Substitutions in a minibinder against an alanyl-tRNA editing protein

The starting design was a helical minibinder of 76 residues, modelled with its first helix lying across an alanyl-tRNA editing protein from Alcaligenaceae. Every structure and outcome here reflects a computed view of the interface, not a laboratory measurement.

Target sequence: MRATVKRYYEDTDAIKCKAKIVKIHDSALELDQTIAYPEGGGQEGDQGRIHLCKNPSMTISFHDTQLSMATPVFIENYPGVKSGGIILHHISNKEQLNKFKVGDEVLIEIDIDRRKNMSLHHTAAHVVYWAVDMCRPGVVNHTIGCHIKTDSARLDFAIEDRFSQDDIQEIEKLSNQLIKAGHPIIMRLREDYYDVRYWECNGYVIPCGGTHVKNTKELSPLKLQRKNIGKGKERLIFSSRTNL

Starting binder: MTEPEQIQTDTLLVPIDRLYRGSSDDEELGDRLLDAETEDERFAVLAEAYPEYPPEIIRRALRAALAEREARLARQ

The two are predicted to dock like this:
């Protein structure tokens, strides 16, 4: 089975990567390897540009990155984990695809500022997820949604026993205590896969292949907002900035 | 199913799954989709929202999303 080599797992700080075009789709480029993170785990896919190596002024922009034809990996309570597949860089201006051909050597460049904000908020989501589990044990098993954006993140839960104001205050307090303590974040590979990872922090483990900061102290203190989004559905919304 | 059709189906499945989970940014579309009672009604809602996709792709993505929803509800 054909699979894209996922370089964003090996070098999360990489801004650029050399690659070869292996297939041109109607509105997307498929490369042999990429640093562009494909949408997953609630984190939006990367954006950026692809430059032809032999003529670097010949460029094309991609506005999204998506994984396709991947195989599900079973992890209890984490139904979205996948392995293998191809990564598609969705092109902003399809007419420019005619400037490229299969076998072309290219340089892919991601919007690193956008990626840094995604990593910040994905880590914030895991810190809040941990704090929810500490305050209300078992609630995290009823997570129905996660959306990581450049300027905020949110977690959605299917629970009948709503978050009280005291719950929100305690979750926020625990989250900010973990941030202030400054714990390292370790991304560990699952031994029987090349592309399935675990997020580890302060003895807590979450299956996650997304991008993260390296230490919780990189987050500014969080302020949580609670929103009821329907009967038995609770949303926590939060944002952070790089802590100087 | 051809590779292009699989790619389109995989792409469209992501936002449809978010709608069914209640985690989409488009709460109105999510409500309309959940209120629909038949496959044809659900298809009509999605075809209006995603007119750039061929009908057969919309139906495949819808069926895949419903299958995942049923499996999820069975596990609680």
């Amino acid at each position: 089975m054909r699979a894209t080599v996922k370089r964003y797992y090996e070098d999360t700080d990489a801004i650029k990567c050399k690659a070869k075009i292996v297939k041109i789709h109607d509105s997307a480029l498929e490369l042999d390897q990429t640093i562009a993170y494909p949408e997953g785990g609630g984190q939006e896919g990367d954006q950026g540009r692809i430059h032809l190596c032999k003529n670097p002024s010949m460029t094309i922009s991609f506005h999204d990155t998506q994984l396709s034809m991947a195989t599900p990996v079973f992890i209890e309570n984490y139904p979205g984990v996948k392995s293998g597949g191809i990564i598609l860089h969705h092109i902003s201006n399809k007419e420019q695809l005619n400037k490229f051909k299969v076998g072309d050597e290219v340089l892919i460049e991601i919007d690193i500022d956008r990626r840094k904000n995604m990593s910040l908020h994905h880590t914030a989501a895991h810190v809040v997820y941990w704090a929810v589990d500490m305050c209300r044990p078992g609630v995290v098993n009823h997570t129905i949604g996660c959306h990581i954006k450049t300027d905020s993140a949110r977690l959605d839960f299917a629970i009948e026993d709503r978050f009280s104001q005291d719950d929100i205050q305690e979750i926020e307090k625990l989250s900010n205590q973990l941030i202030k303590a400054g714990h390292p974040i370790i991304m560990r590979l699952r031994e029987d896969y090349y592309d399935v990872r675990y997020w580890e922090c302060n003895g807590y483990v979450i299956p996650c292949g997304g991008t993260h900061v390296k230490n919780t102290k990189e987050l500014s203190p969080l302020k949580l907002q609670r929103k009821n989004i329907g009967k038995g559905k609770e949303r926590l919304i939060f944002s952070s900035r790089t802590n100087l | 199913m051809t590779e292009p059709e699989q790619i389109q189906t995989d792409t469209l499945l992501v936002p449809i799954d978010r709608l069914y989970r209640g985690s989409s940014d488009d709460e109105e579309l999510g409500d309309r989709l959940l209120d629909a009672e038949t496959e044809d009604e659900r298809f009509a809602v999605l075809a209006e929202a995603y007119p750039e996709y061929p009908p057969e792709i919309i139906r495949r993505a819808l069926r895949a999303a419903l299958a995942e929803r049923e499996a999820r509800l069975a596990r609680q």

Along binder helix 1, E3 formed salt bridges with target R2 and K23, I7 rested on target L88, and D10 hydrogen-bonded to target S68 and the M69 backbone. Further on, R18 paired with target E39 and R21 reached target I144. In the following loop and helix 2, D25 paired with target K149 and R154, and E27 with target K227 and R235.

Each mutant was made from the current lead, the best design to that point, and its substitutions were kept only if it became the new lead. Residues belong to the binder unless marked as the target's.

1. With I7M/V14P/R18K, the binder was predicted to hold the target far less tightly. It could no longer be placed with confidence. V14 had only grazed target E39 and Q66, but proline removes a helical backbone hydrogen bond and may have distorted helix 1. Altered packing against target L88, or a shorter reach toward target E39, could also have contributed.

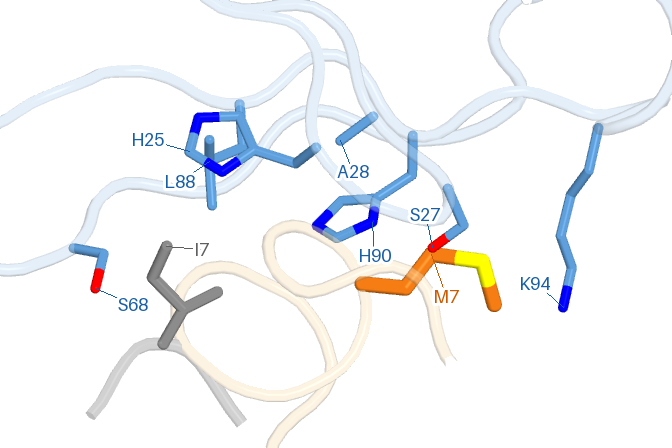
I7M near target H25, S68 and L88, with the old side chain gray, the new one orange and target residues blue. Each close-up shows one of several predicted models, with close polar atoms joined by dashes; the text follows the consensus of the predictions, so the two can differ.

2. Predicted affinity following S24W/E27I turned out much lower. No reliable binding mode emerged. Isoleucine could not replace the salt bridges from E27 to target K227 and R235, while tryptophan added bulk where S24 had just brushed target R154 and R235. This basic patch probably suited the polar pair better.

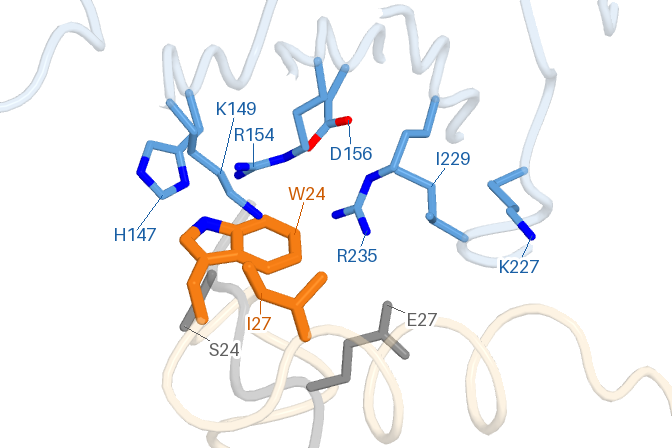
S24W and E27I with target R154, K227 and R235.

3. The modelled interaction between the target and the R69Y/Q76R mutant benefited greatly, making it the current lead. Neither original residue had held a steady contact. Now Y69 lightly touched target K233, and the R76 backbone hydrogen-bonded to target N141. The binder also shifted: I7 left target L88 to join Q6 on target M69, V14 settled against target Q66, and E3 moved away from the like charge of target E30, although R21 lost its packing on target I144. The rearrangement may have mattered more than the modest direct contacts, and neither substitution can be credited alone.

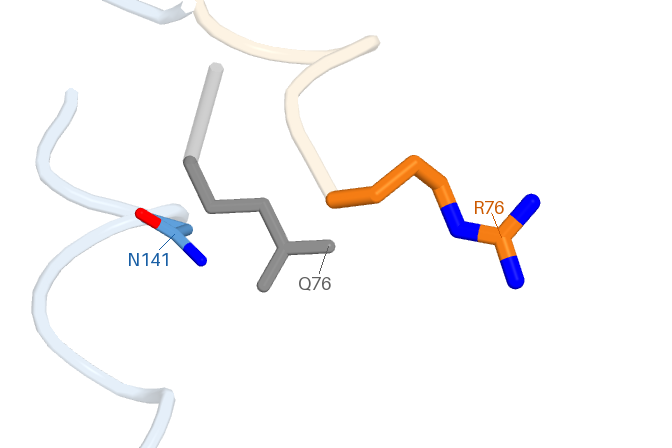
Q76R beside target N141.

4. In predicted binding, Q6L/I7L/R21Y was superior to the current lead and replaced it. Both leucines kept their predecessors' contact with target M69, a good partner for aliphatic side chains. R21 had been bonding to target E39 and the C146 backbone; Y21 instead lay against target I144 and G145, its backbone hydrogen-bonded to target R154. A flat ring plausibly suits the surface a glycine leaves exposed. Elsewhere, S23 gained a hydrogen bond to target R154, Y69 met target I144, and R72 traded a bond to the target I144 backbone for packing on target P79. The three substitutions shared the credit.

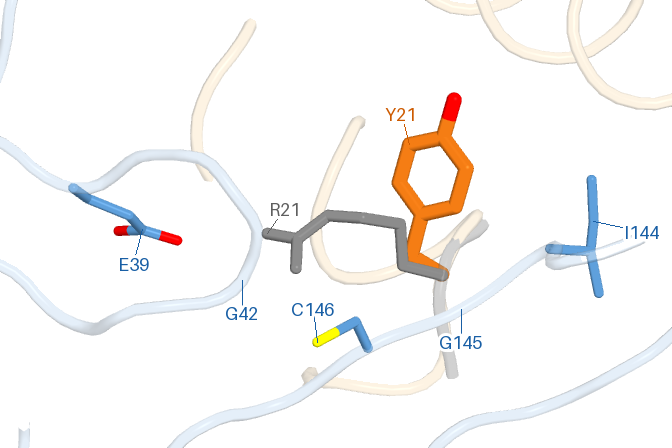
R21Y among target E39, I144, G145 and C146.

5. With E3Y/R18Q/S23D, the binder appeared in the prediction to bind far less tightly. Its position became uncertain. The substitutions removed the charges that had tied E3 to target R2 and K23, and R18 to target E39 and D64, which probably loosened both ends of helix 1. Aspartate may also have disturbed the fit of S23 against target H147 and R154.

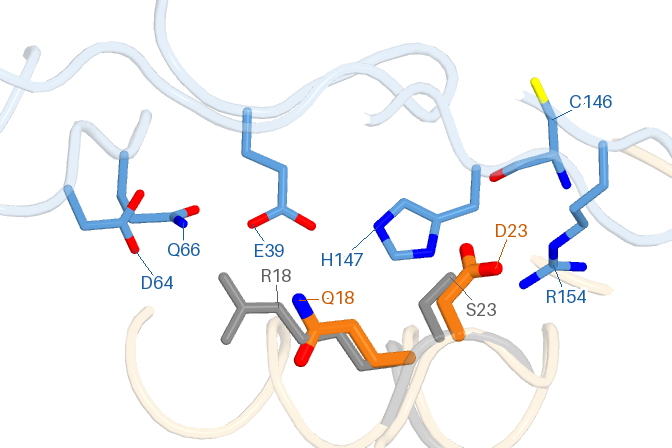
S23D and R18Q with target E39, D64, H147 and R154.

6. Computed affinity after V14L/Y20D/L73M fell sharply. No convincing complex was found. V14 had sat against target Q66 and L73 against target I144, while Y20 had scarcely reached target K233. The longer side chains may have fitted poorly, or aspartate, a weak helix former, may have unsettled helix 1, but the contacts did not distinguish these explanations.

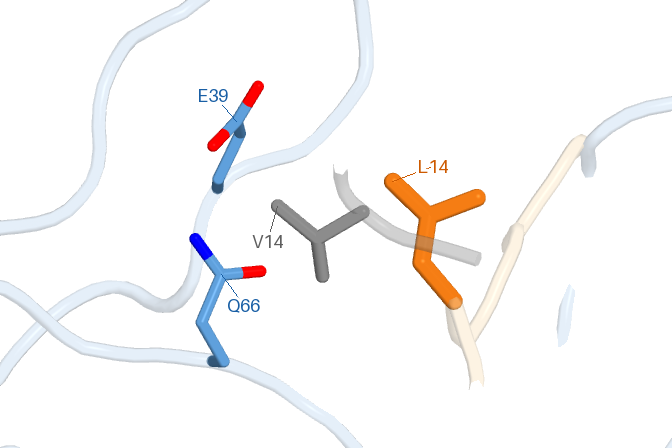
V14L next to target E39 and Q66.

7. The predicted interaction with the D31E/R76L mutant suffered badly. Although it kept the charge, E31 lost the salt bridge that D31 had made with target K231. L76 leaned on target H142 in place of the backbone hydrogen bond to target N141. Helix 4 also loosened, with Y69 and L73 leaving target I144 and A71 leaving target P79, losses that presumably outweighed the new contact.

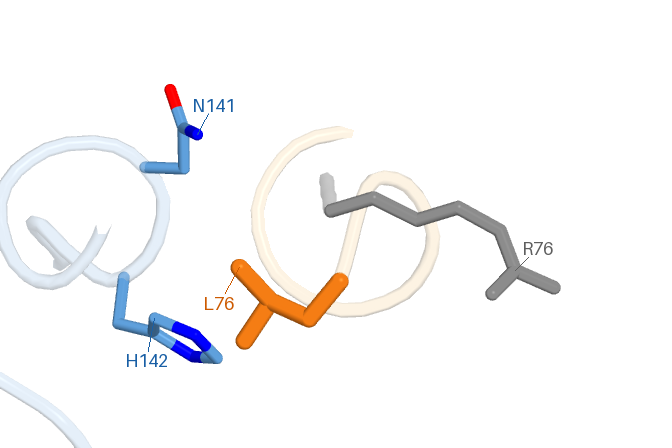
R76L alongside target N141 and H142.

8. L7I/Y21R/R76Q made the binder inferior to the current lead in expected binding. All three restored starting residues. I7 still touched target M69, but R21 only skimmed the target around I144 and G145, and Q76 hardly reached target N141. The S23 bond to target R154 and some helix 4 packing went too, though R72 regained its bond to the target I144 backbone. The contacts pointed toward positions 21 and 76, without isolating either.

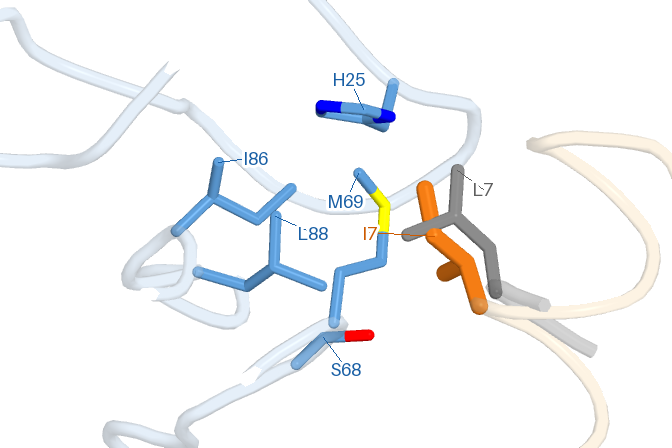
L7I with target S68, M69, I86 and L88.

9. With T2D/Y69Q, the binder was modelled as binding much more weakly. Position 2 had no steady contact before or after, whereas Q69 kept only a trace of the tyrosine's packing on target I144. Y21 gained contact with target C146, but it and S23 lost their hydrogen bonds to target R154, and D35 lost its salt bridge to target K231. Removal of the ring seemed the likelier cause.

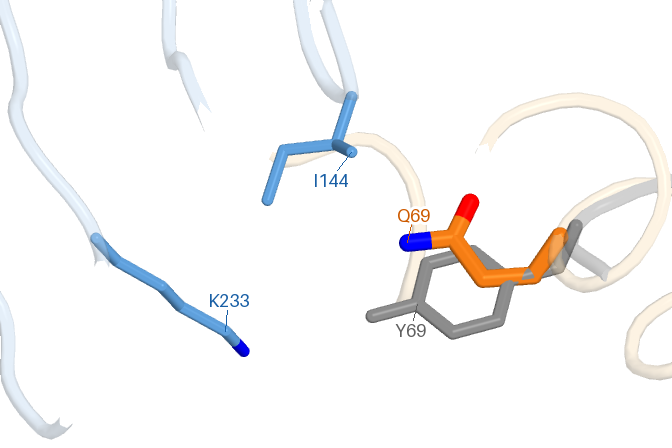
Y69Q near target I144 and K233.

10. Predicted affinity following E3N/L7M/D35N came out far lower. The binder shifted and the start of helix 1 came away: N3 and M7 had no steady partners, L6 left target M69, and D10 left target S68. N35 exchanged the salt bridge with target K231 for hydrogen bonds to target K233 and the I229 backbone. These, and new backbone bonds at target C146 and H147, apparently could not make up for the lost anchorage.

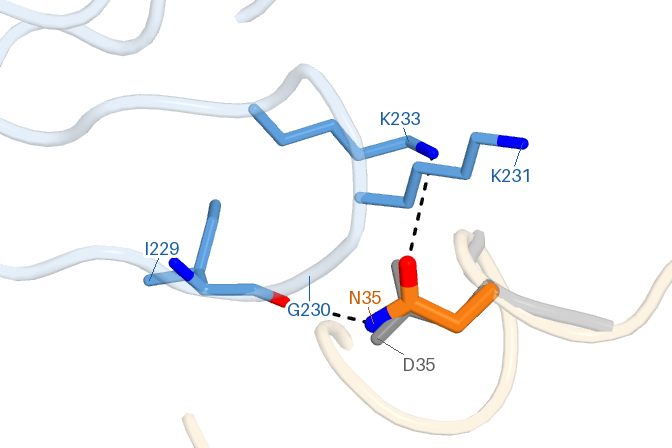
D35N with target I229, K231 and K233.

11. The computed interaction with the G22E/R72H/R75M mutant suffered heavily. There was no dependable placement to inspect. R75 had hydrogen-bonded to the target backbone at N77, N141 and T143, a network that a methionine side chain cannot reproduce. R72 had lain on target P79, and G22 had offered its backbone to target R154, perhaps in a conformation easiest for glycine. Any of the three could have been responsible.

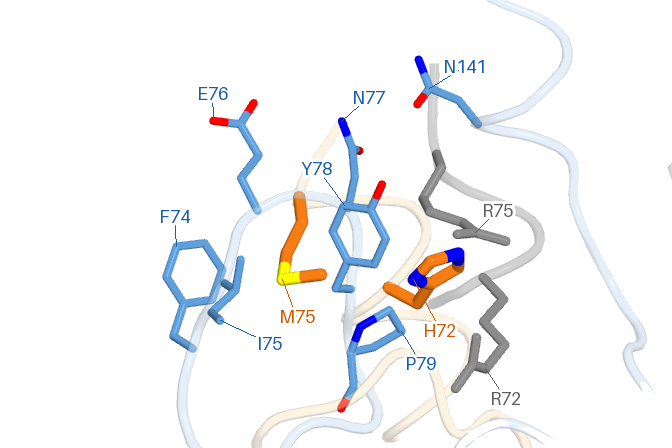
R75M and R72H near target N77, P79 and N141.

12. In modelled binding, D10E/R76G left the binder far behind the current lead. E10 preserved the aspartate's contacts with target S68 and M69, but G76 lost the bond to target N141 and merely grazed target H142. Contacts from Y21 to target G145, S23 to target R154 and A71 to target P79 also disappeared. Leucine, glutamine and glycine at 76 had now all lacked that backbone bond, suggesting that arginine helped position the terminus.

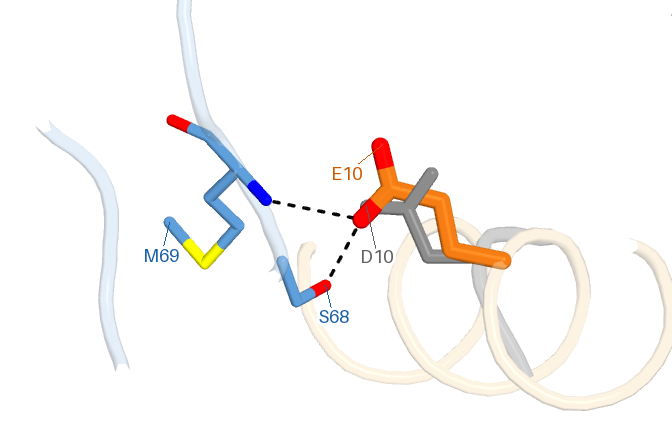
D10E beside target S68 and M69.

13. With R18L/D31G/Y69L, the binder was expected to bind far less tightly. The prediction settled on no clear arrangement. Leucine at 18 could not pair with target E39 and D64, glycine at 31 had no charge for target K231, and position 69 lost the ring that had met target I144. With separate regions changed together, the blame could not be divided.

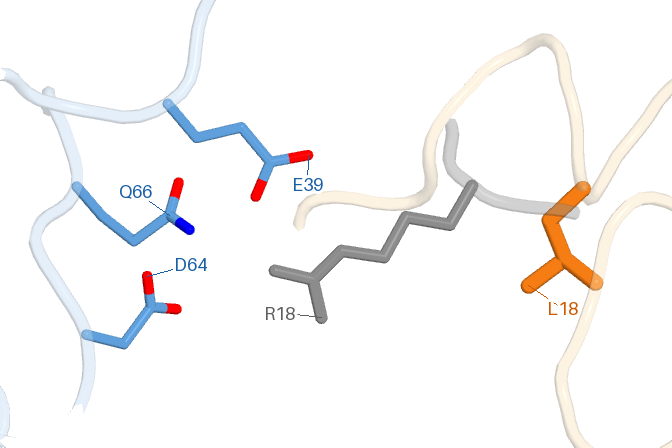
R18L with target E39, D64 and Q66.

14. Computed affinity following L6V/D31E turned out much lower. The shorter, β-branched V6 lost target M69, and in the shifted complex E31 lay faintly against target R2 instead of pairing with target K231. Y21 lost its hold on target I144, G145 and R154. Both mutants carrying D31E had lost the same salt bridge, hinting that length mattered there as well as charge.

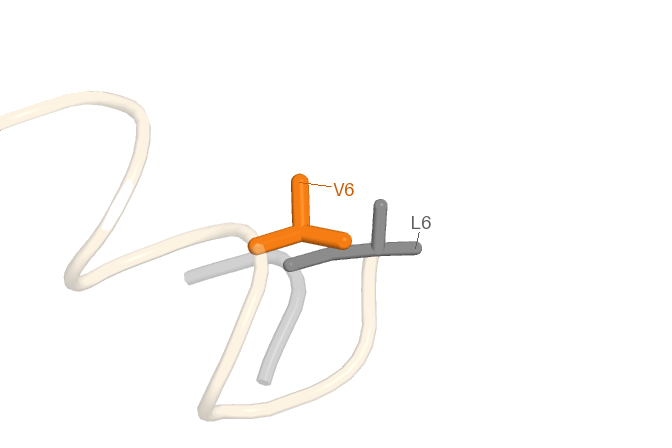
L6V, with no target residue close enough to be drawn.

15. The modelled interaction with the L34N/R72I mutant suffered greatly. Position 34 stayed in marginal contact with target K233, and I72 kept target P79 while adding target I144. Y21, however, gave up target I144, G145 and R154 for a backbone bond to target C146. Isoleucine may have competed with the tyrosine, or polar N34 may have weakened the binder's own packing; the direct contacts alone did not explain the drop.

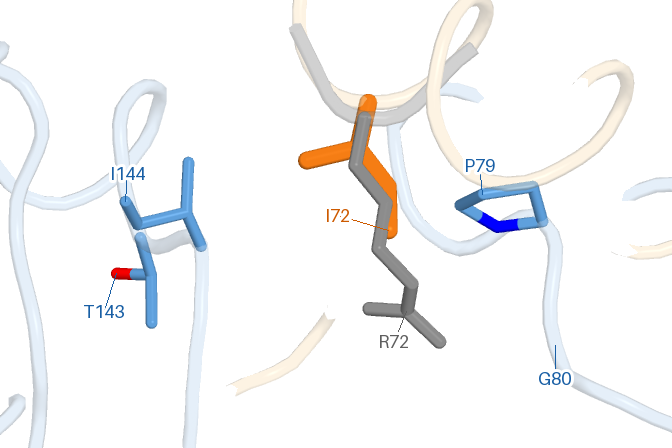
R72I among target P79, G80, T143 and I144.

16. In predicted binding, R18P/R72Q was far inferior to the current lead. It yielded no trustworthy docking. Proline removed the charge facing target E39 and D64 and probably strained helix 1, while glutamine shortened the side chain lying on target P79. Every mutant that replaced R18 had lost a defined placement, though always with other substitutions present.

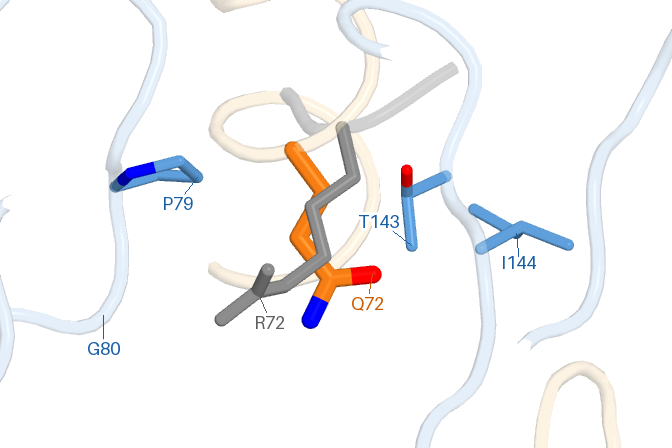
R72Q near target P79, G80, T143 and I144.

17. With E3K/R75V, the binder was predicted to bind much less tightly. Its orientation was left unresolved. K3 put a positive charge where glutamate had paired with target R2 and K23, and valine lacked the reach and hydrogen-bond donors that R75 had offered the target backbone. Both ends of the chain had probably lost an anchor.

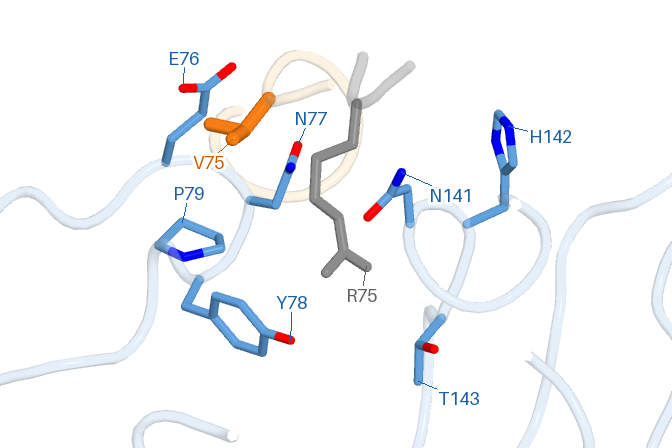
R75V with target N77, N141 and T143.

The best design overall was mutant 4, carrying Q6L/I7L/R21Y/R69Y/Q76R. Its interface was modelled with confidence, and its predicted binding was far better than that of the starting design.

Final binder: MTEPELLQTDTLLVPIDRLYYGSSDDEELGDRLLDAETEDERFAVLAEAYPEYPPEIIRRALRAALAEYEARLARR

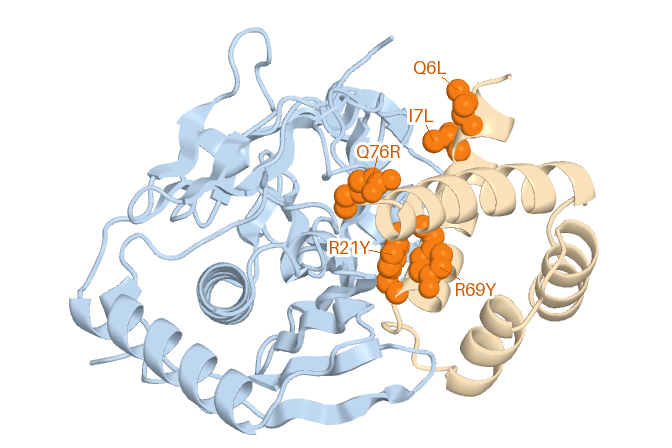
The final complex, with the target pale blue, the binder pale orange and side chains that differ from the start as orange spheres.

Against this target, the predictions favored hydrophobic contacts flanked by matched charges. On helix 1, that meant leucines at 6 and 7 on target M69, valine at 14 on target Q66, and an acidic side chain at 10 for target S68. These lay between glutamate at 3, for target R2 and K23, and arginine at 18, for target E39 and D64. Around target I144, the preferred set was tyrosines at 21 and 69 with leucine at 73. Small G22 and S23 bonded to target R154, and aspartates at 31 and 35 paired with target K231. Near the C-terminus, E68, A71 and R72 covered target P79, while arginines at 75 and 76 held the region around target N141.

The predictions disfavored prolines in helix 1, neutralized or reversed salt-bridge charges, and loss of the tyrosines or terminal arginines. Even conservative changes such as L6V/D31E fared poorly. Because substitutions always came in groups, each positional preference remains an inference, but a new local contact was generally a poor trade when established ones slipped elsewhere.